# Side-chain changes in a minibinder against an AraC/XylS-type domain

The site on this bacterial HTH AraC/XylS-type domain poses a mixed chemical problem. A binder must pair with an exposed strand edge, cover hydrophobic helix and loop surfaces, and accommodate the charged side chains around them.

Target sequence: MKEKTKEKFPLKIIKDKLTGRYKAATSIDKLNDETKNIRRELSFIETDYTILLGDIRGLLSEATMRSKKKADPRLYWLIGENIIRFIERLNDLGFYLLKQNITFAADIGMSESSIGKIISFRKRFSKISMLDQKISWSKYRDNKALTNL

Starting binder, 63 residues: MTIPEFFRQSPDFDSVELDENGIVIAILAEDFDFDKYDSISDLFFQLLKQYVFGSDFVEPRNQ

Predicted starting complex, target first:
């Protein structure tokens, strides 16, 4: 039986004949090495999240500065797109964001409900070209029947 | 907290010890559910993710 150190975390598994209990053994050095790899992945995730927040804050700032006029729904579509792409990348790496919408709400400065509506809106319109920018974000948000104008 | 100390907190182990040669030896719980994880290596990997992440805003997926 060959150890697969390149693809799997290497463990030695032994069944104790007297007790019927399974034992797993590995070196502490191998465990420490794997924590370093995991910490590297976490560092990249934290950097990506910081960039995501900056991008979302820029889009939201543009949208809310125009709040004296009709807010462009394409800015909110892009916010939703950025959130969904980050979540998909996080999930592809085998992780998930704790209390997802609460966390985004706190870090962005929006209500949890608003985060949910933005994500739902992006999912309703798979392409930004499906949006009529003459229709405000609030109309798209409050009228789920608006799908193709 | 050390990795063996963190692993000892898991209900999937009866004991986890570090010997003088740097070998971590874990005894699986008597009622260990072999269907809960893809492998025992996956159990160790998931616990290492939890050890590293602690109270961070992301968390490894349970399998």

The binder's second strand pairs with the target's strand, while its second helix lies across the target's helices and the loop around F95. All structures are computed, as is every judgment of whether a change strengthens, weakens or preserves binding; nothing is measured.

## A to S at position 29

The binder's A29, in a loop, only grazes the target's R21. Following the change, the target is predicted to be bound about as well as by the starting design, which is retained. Serine is equally peripheral, so its hydroxyl probably finds little to do.

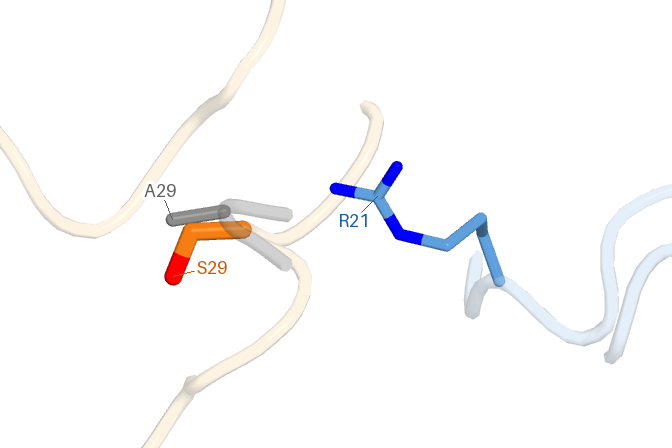
A to S at position 29 beside R21, with the old side chain gray, the new one orange and target residues blue. Only one of the repeated predictions is pictured each time, with dashes for its possible hydrogen bonds; the discussion ignores those that don't recur across predictions.

## S to P at position 41

In the binder's second helix, S41 hydrogen-bonds to the backbone of the target's F9. In silico, the mutant looks like a wash and is set aside. Proline gives up that bond but rests against the target's L11 and I13, possibly an even trade.

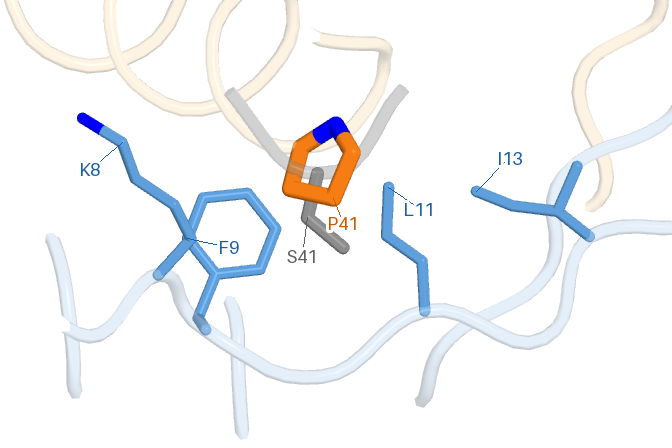
S to P at position 41, with the target's K8, F9, L11 and I13.

## E to Q at position 30

The binder's loop residue E30 brushes the target's R21. The mutant's affinity is estimated to be close to that of the best design so far, which stands. Glutamine packs against R21, but backbone hydrogen bonds to the target's Y96 and L98 disappear elsewhere, perhaps offsetting any gain.

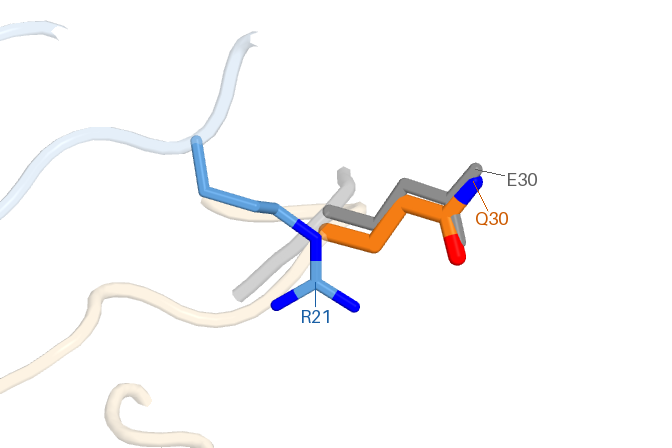
E to Q at position 30, with the target's R21.

## R to M at position 61

Late in the second helix, the binder's R61 lies against the target's N91, G94, F95 and Y96, hydrogen-bonding to N91 and, through its backbone, to G94. The modelled grip neither tightens nor loosens, and arginine stays. Methionine keeps everything except the N91 hydrogen bond, suggesting that a long side chain suffices in this pose.

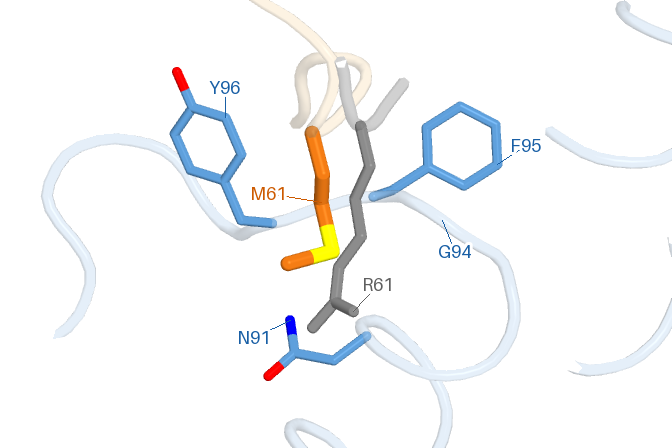
R to M at position 61, with the target's N91, G94, F95 and Y96.

## K to R at position 49

The binder's K49, in the second helix, packs against the target's I38 and F95. Following the change, the target is expected to be bound about as well as before, so lysine remains. Arginine preserves the packing and adds a salt bridge to the target's E41, without evident benefit here.

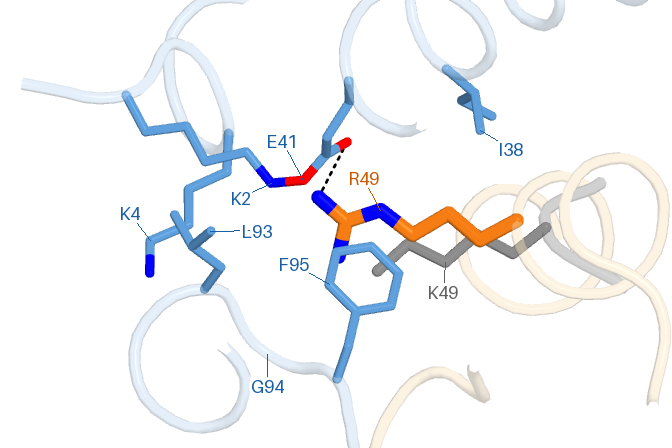
K to R at position 49, with target residues including I38, E41 and F95.

## E to D at position 30

This change shortens the binder's loop glutamate, which skims the target's R21. Computationally, the mutant comes out level and is not kept. Aspartate packs against R21 and forms a salt bridge, but the similar results for E, Q and D suggest that charge matters little here.

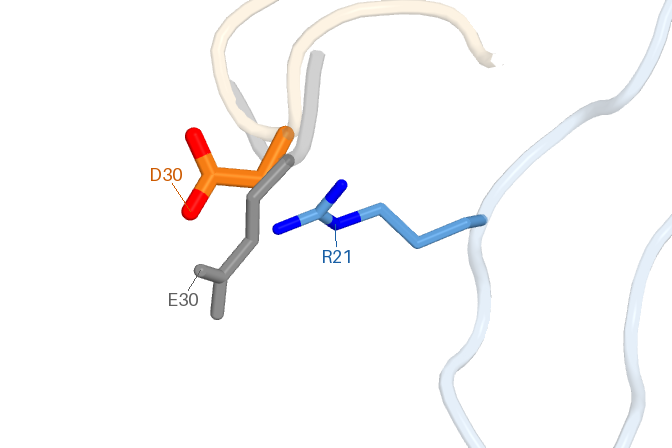
E to D at position 30, with the target's R21.

## V to Q at position 58

The binder's V58, in the second helix, contacts the target's L90. The mutant's affinity is estimated to be higher, and it becomes the best design so far. Glutamine packs on the target's L97 and hydrogen-bonds to the L98 backbone, which the binder's F57 releases. The binder's F53 also gains the target's Y96 and L97, and its D56 forms a salt bridge with the target's R39. The benefit may come from this wider resettling as well as from the amide.

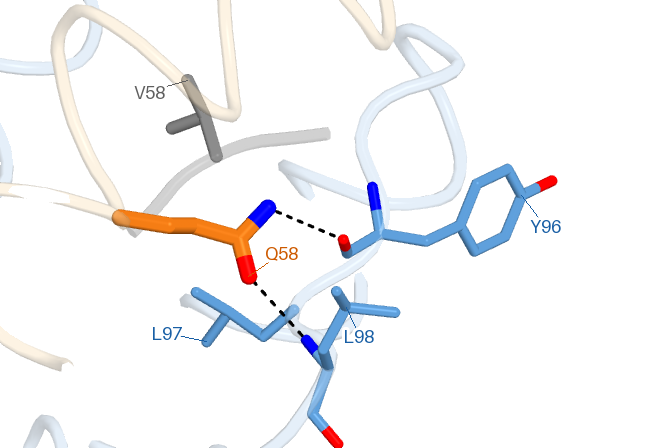
V to Q at position 58, with the old binder laid onto the new pose and the target's Y96, L97 and L98.

## D to W at position 14

On the binder's first strand, D14 forms a salt bridge with the target's R21. The predicted grip loosens, and the change is dropped. Tryptophan packs against R21, but the binder's L28 loses its backbone hydrogen bond to that residue. The binder's E30 takes over the charge pairing, apparently without making up the loss.

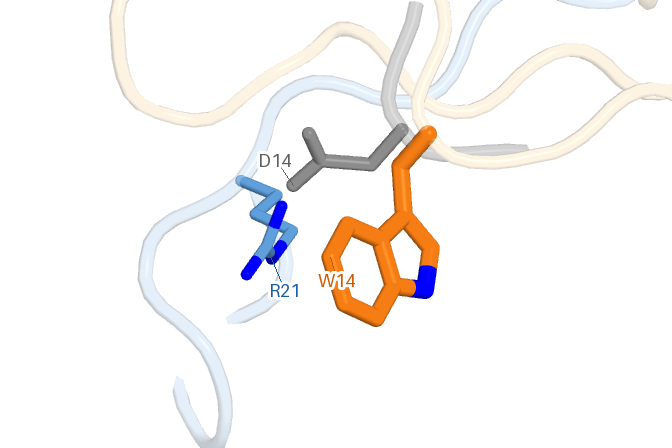
D to W at position 14, with the target's R21.

## K to R at position 49, alongside Q58

The binder's K49 still packs on the target's I38 and F95, and now hydrogen-bonds to the L93 backbone. Following the change, the target is predicted to be bound better than by the best design so far, and R49 is carried forward. Arginine keeps these contacts and bridges to the target's E41, while the binder's Q50 settles against the target's Y96. The same salt bridge brought no clear gain earlier, so its value probably depends on the arrangement that accompanies Q58.

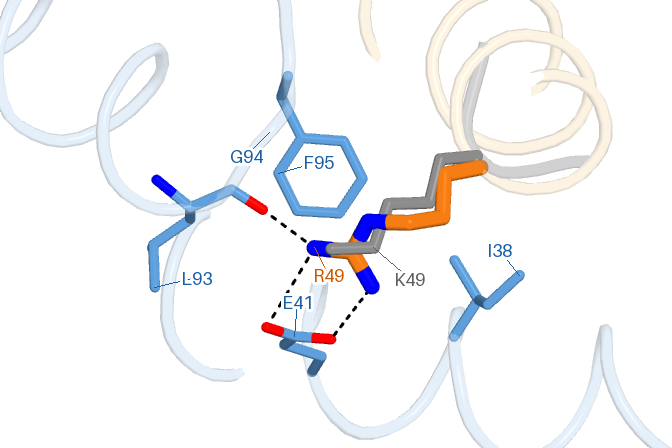
K to R at position 49, with the target's I38, E41, L93, G94 and F95.

## F to N at position 53

From the second helix, the binder's F53 contacts the target's L42, L90, F95, Y96 and L97. In silico, the mutant looks like a major downgrade and is discarded. Asparagine hardly reaches L42 and F95, probably leaving this hydrophobic pocket unfilled.

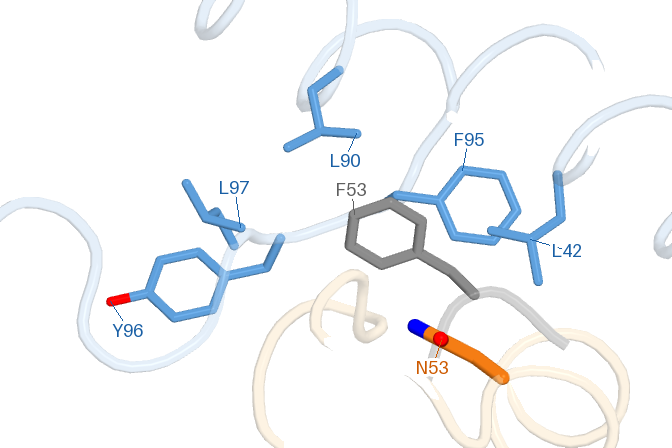
F to N at position 53, with the target's L42, L90, F95, Y96 and L97.

## Q to W at position 50

The binder's Q50, in the same helix, rests on the target's Y96. The mutant's affinity is estimated to be far below that of the best design so far, so glutamine stays. Tryptophan finds no stable contact, the binder's R49 loses the target's E41, and its L48 loses the target's T35 and I38. The bulky ring may unseat this stretch of helix.

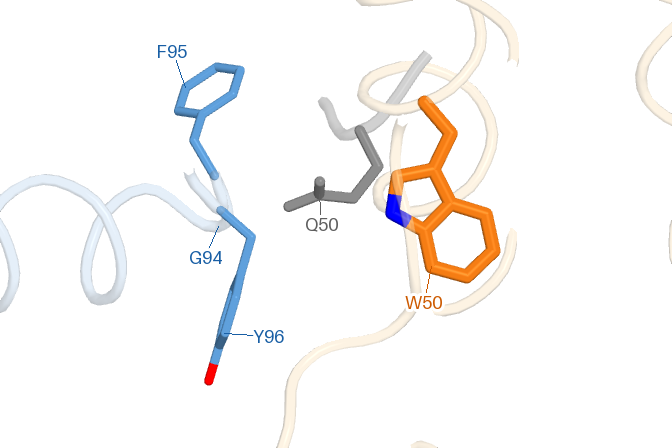
Q to W at position 50, with the target's G94, F95 and Y96.

## V to N at position 24

In the second strand, the binder's V24 pairs with the backbone of the target's T26 and packs on I28 and L31. The modelled grip loosens sharply, and valine is retained. Asparagine keeps the pairing and L31 but loses I28, and the pose shifts. A polar amide likely suits this nonpolar patch poorly, and asparagine also favors strands less than valine does.

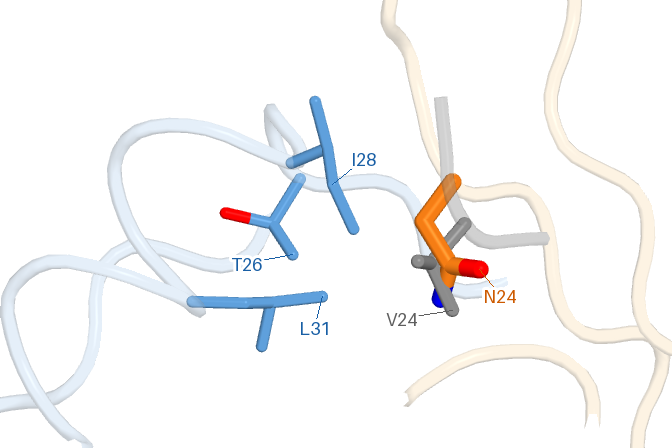
V to N at position 24, with the target's T26, I28 and L31.

## Q to D at position 58

The binder's Q58 packs on the target's L97 and L98 and hydrogen-bonds to the L98 backbone. Following the change, the target is expected to be bound far more weakly, so Q58 stays. Aspartate makes no lasting contact, and the binder's F57 loses the target's I45 and F86. It seemingly offers neither valine's nonpolar surface nor glutamine's reach and neutral amide.

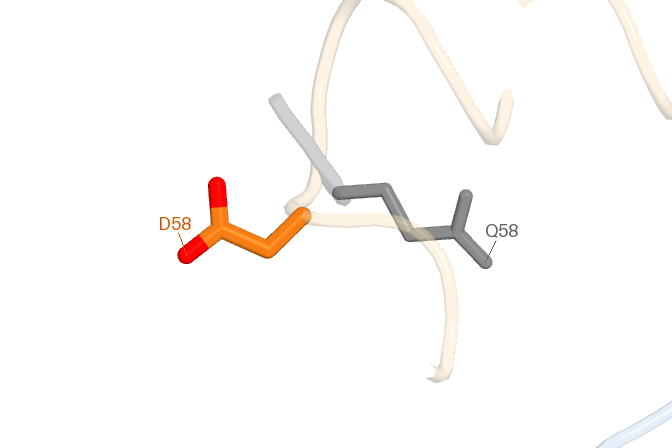
Q to D at position 58, with the old binder laid onto the new pose.

## L to F at position 28

The binder's L28, in the second strand, packs on the target's Y22 and pairs with its backbone. Computationally, the mutant looks like an even exchange, and leucine remains. Phenylalanine keeps the pairing and extends to the target's I13, K23 and A24. Either hydrophobic side chain appears adequate.

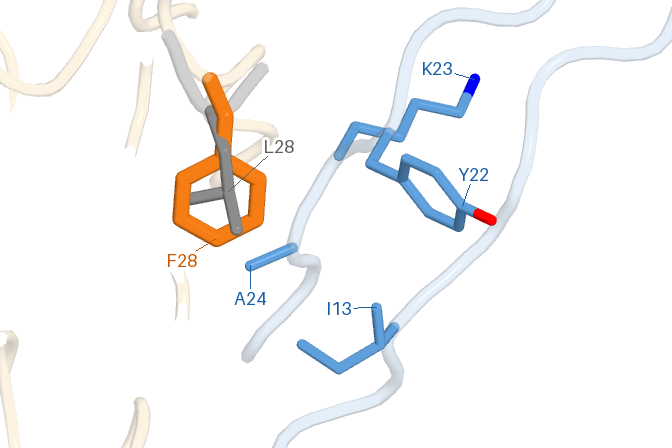
L to F at position 28, with the target's I13, Y22, K23 and A24.

## G to E at position 54

The binder's G54, within the second helix, has no steady contact with the target. The mutant's affinity is estimated to be higher, making it the best design so far. Glutamate only grazes the target's L98, so contacts do not explain the gain. Replacing flexible glycine may stabilize the helix.

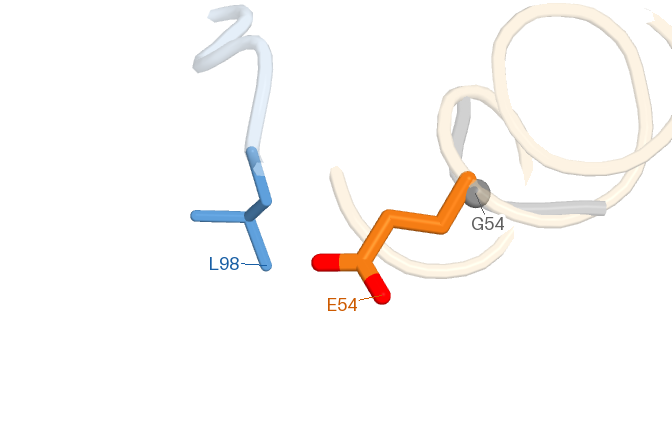
G to E at position 54, with the target's L98.

## R to D at position 49

The binder's R49 packs on the target's I38 and F95, bridges to E41 and hydrogen-bonds to the L93 backbone. The predicted grip weakens greatly, and arginine is kept. The mutant's pose is too uncertain to assign contacts. Aspartate plausibly lacks the reach of lysine or arginine and is repelled by E41.

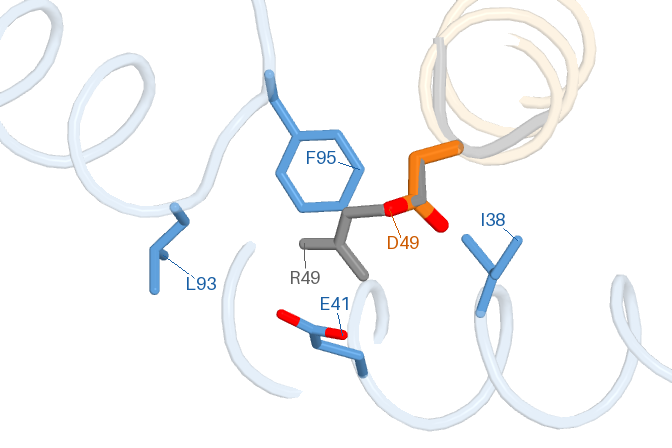
R to D at position 49, with the mutant laid onto the earlier pose and the target's I38, E41, L93 and F95.

## D to W at position 56

In the second helix, the binder's D56 packs against the target's R39 and forms a salt bridge with it. Following the change, the target is predicted to be bound far worse, and aspartate stays. Tryptophan touches the target's R39 and E46 but cannot pair charges, and the binder's R61 loses the target's E46, Y49 and T103. Lost charge and added bulk may both contribute.

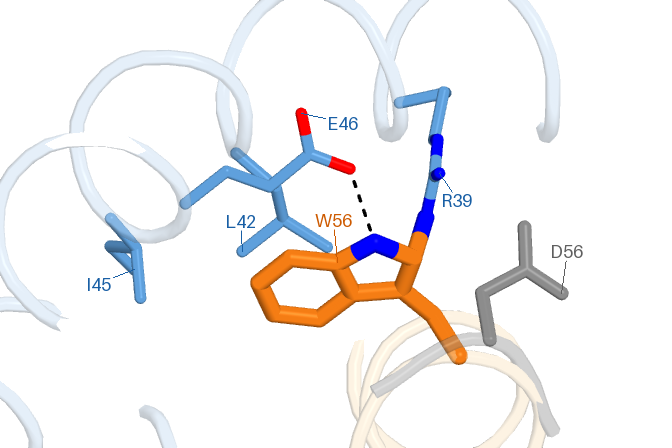
D to W at position 56, with the target's R39, L42, I45 and E46.

## The final design and what the target favors

The best design overall combines V to Q at position 58, K to R at position 49 and G to E at position 54. It is predicted to bind far better than the start, with a confidently modelled interface.

Final binder: MTIPEFFRQSPDFDSVELDENGIVIAILAEDFDFDKYDSISDLFFQLLRQYVFESDFQEPRNQ

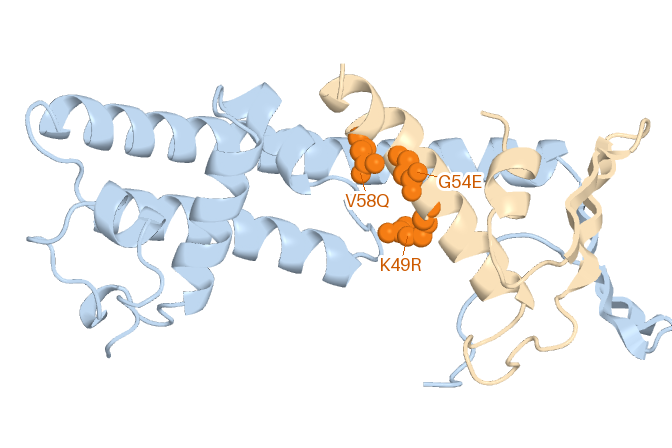
The final complex, with the target pale blue, the binder pale orange and the changed side chains as orange spheres.

The predictions favor a binder strand paired with the target's Y22, A24, T26 and I28, carrying hydrophobic side chains at binder positions 24 and 28. Along the second helix, they favor a large nonpolar residue at position 53 for the pocket around the target's L42 and F95. The binder's F44, L48, V52 and F57 extend this packing, though they are not varied.

Around that core, the predictions favor arginine at binder position 49 facing the target's E41, together with glutamine at 58 reaching the target's L98 backbone. They also favor glutamine at binder position 50, helix-friendly glutamate at 54, and aspartates at 14 and 56 opposite the target's R21 and R39.

They disfavor asparagine at binder positions 24 and 53, aspartate at 49 and 58, and tryptophan at 14, 50 and 56. Positions 28, 29, 30, 41 and 61 tolerate the changes tried, where added contacts alone bring no clear predicted gain.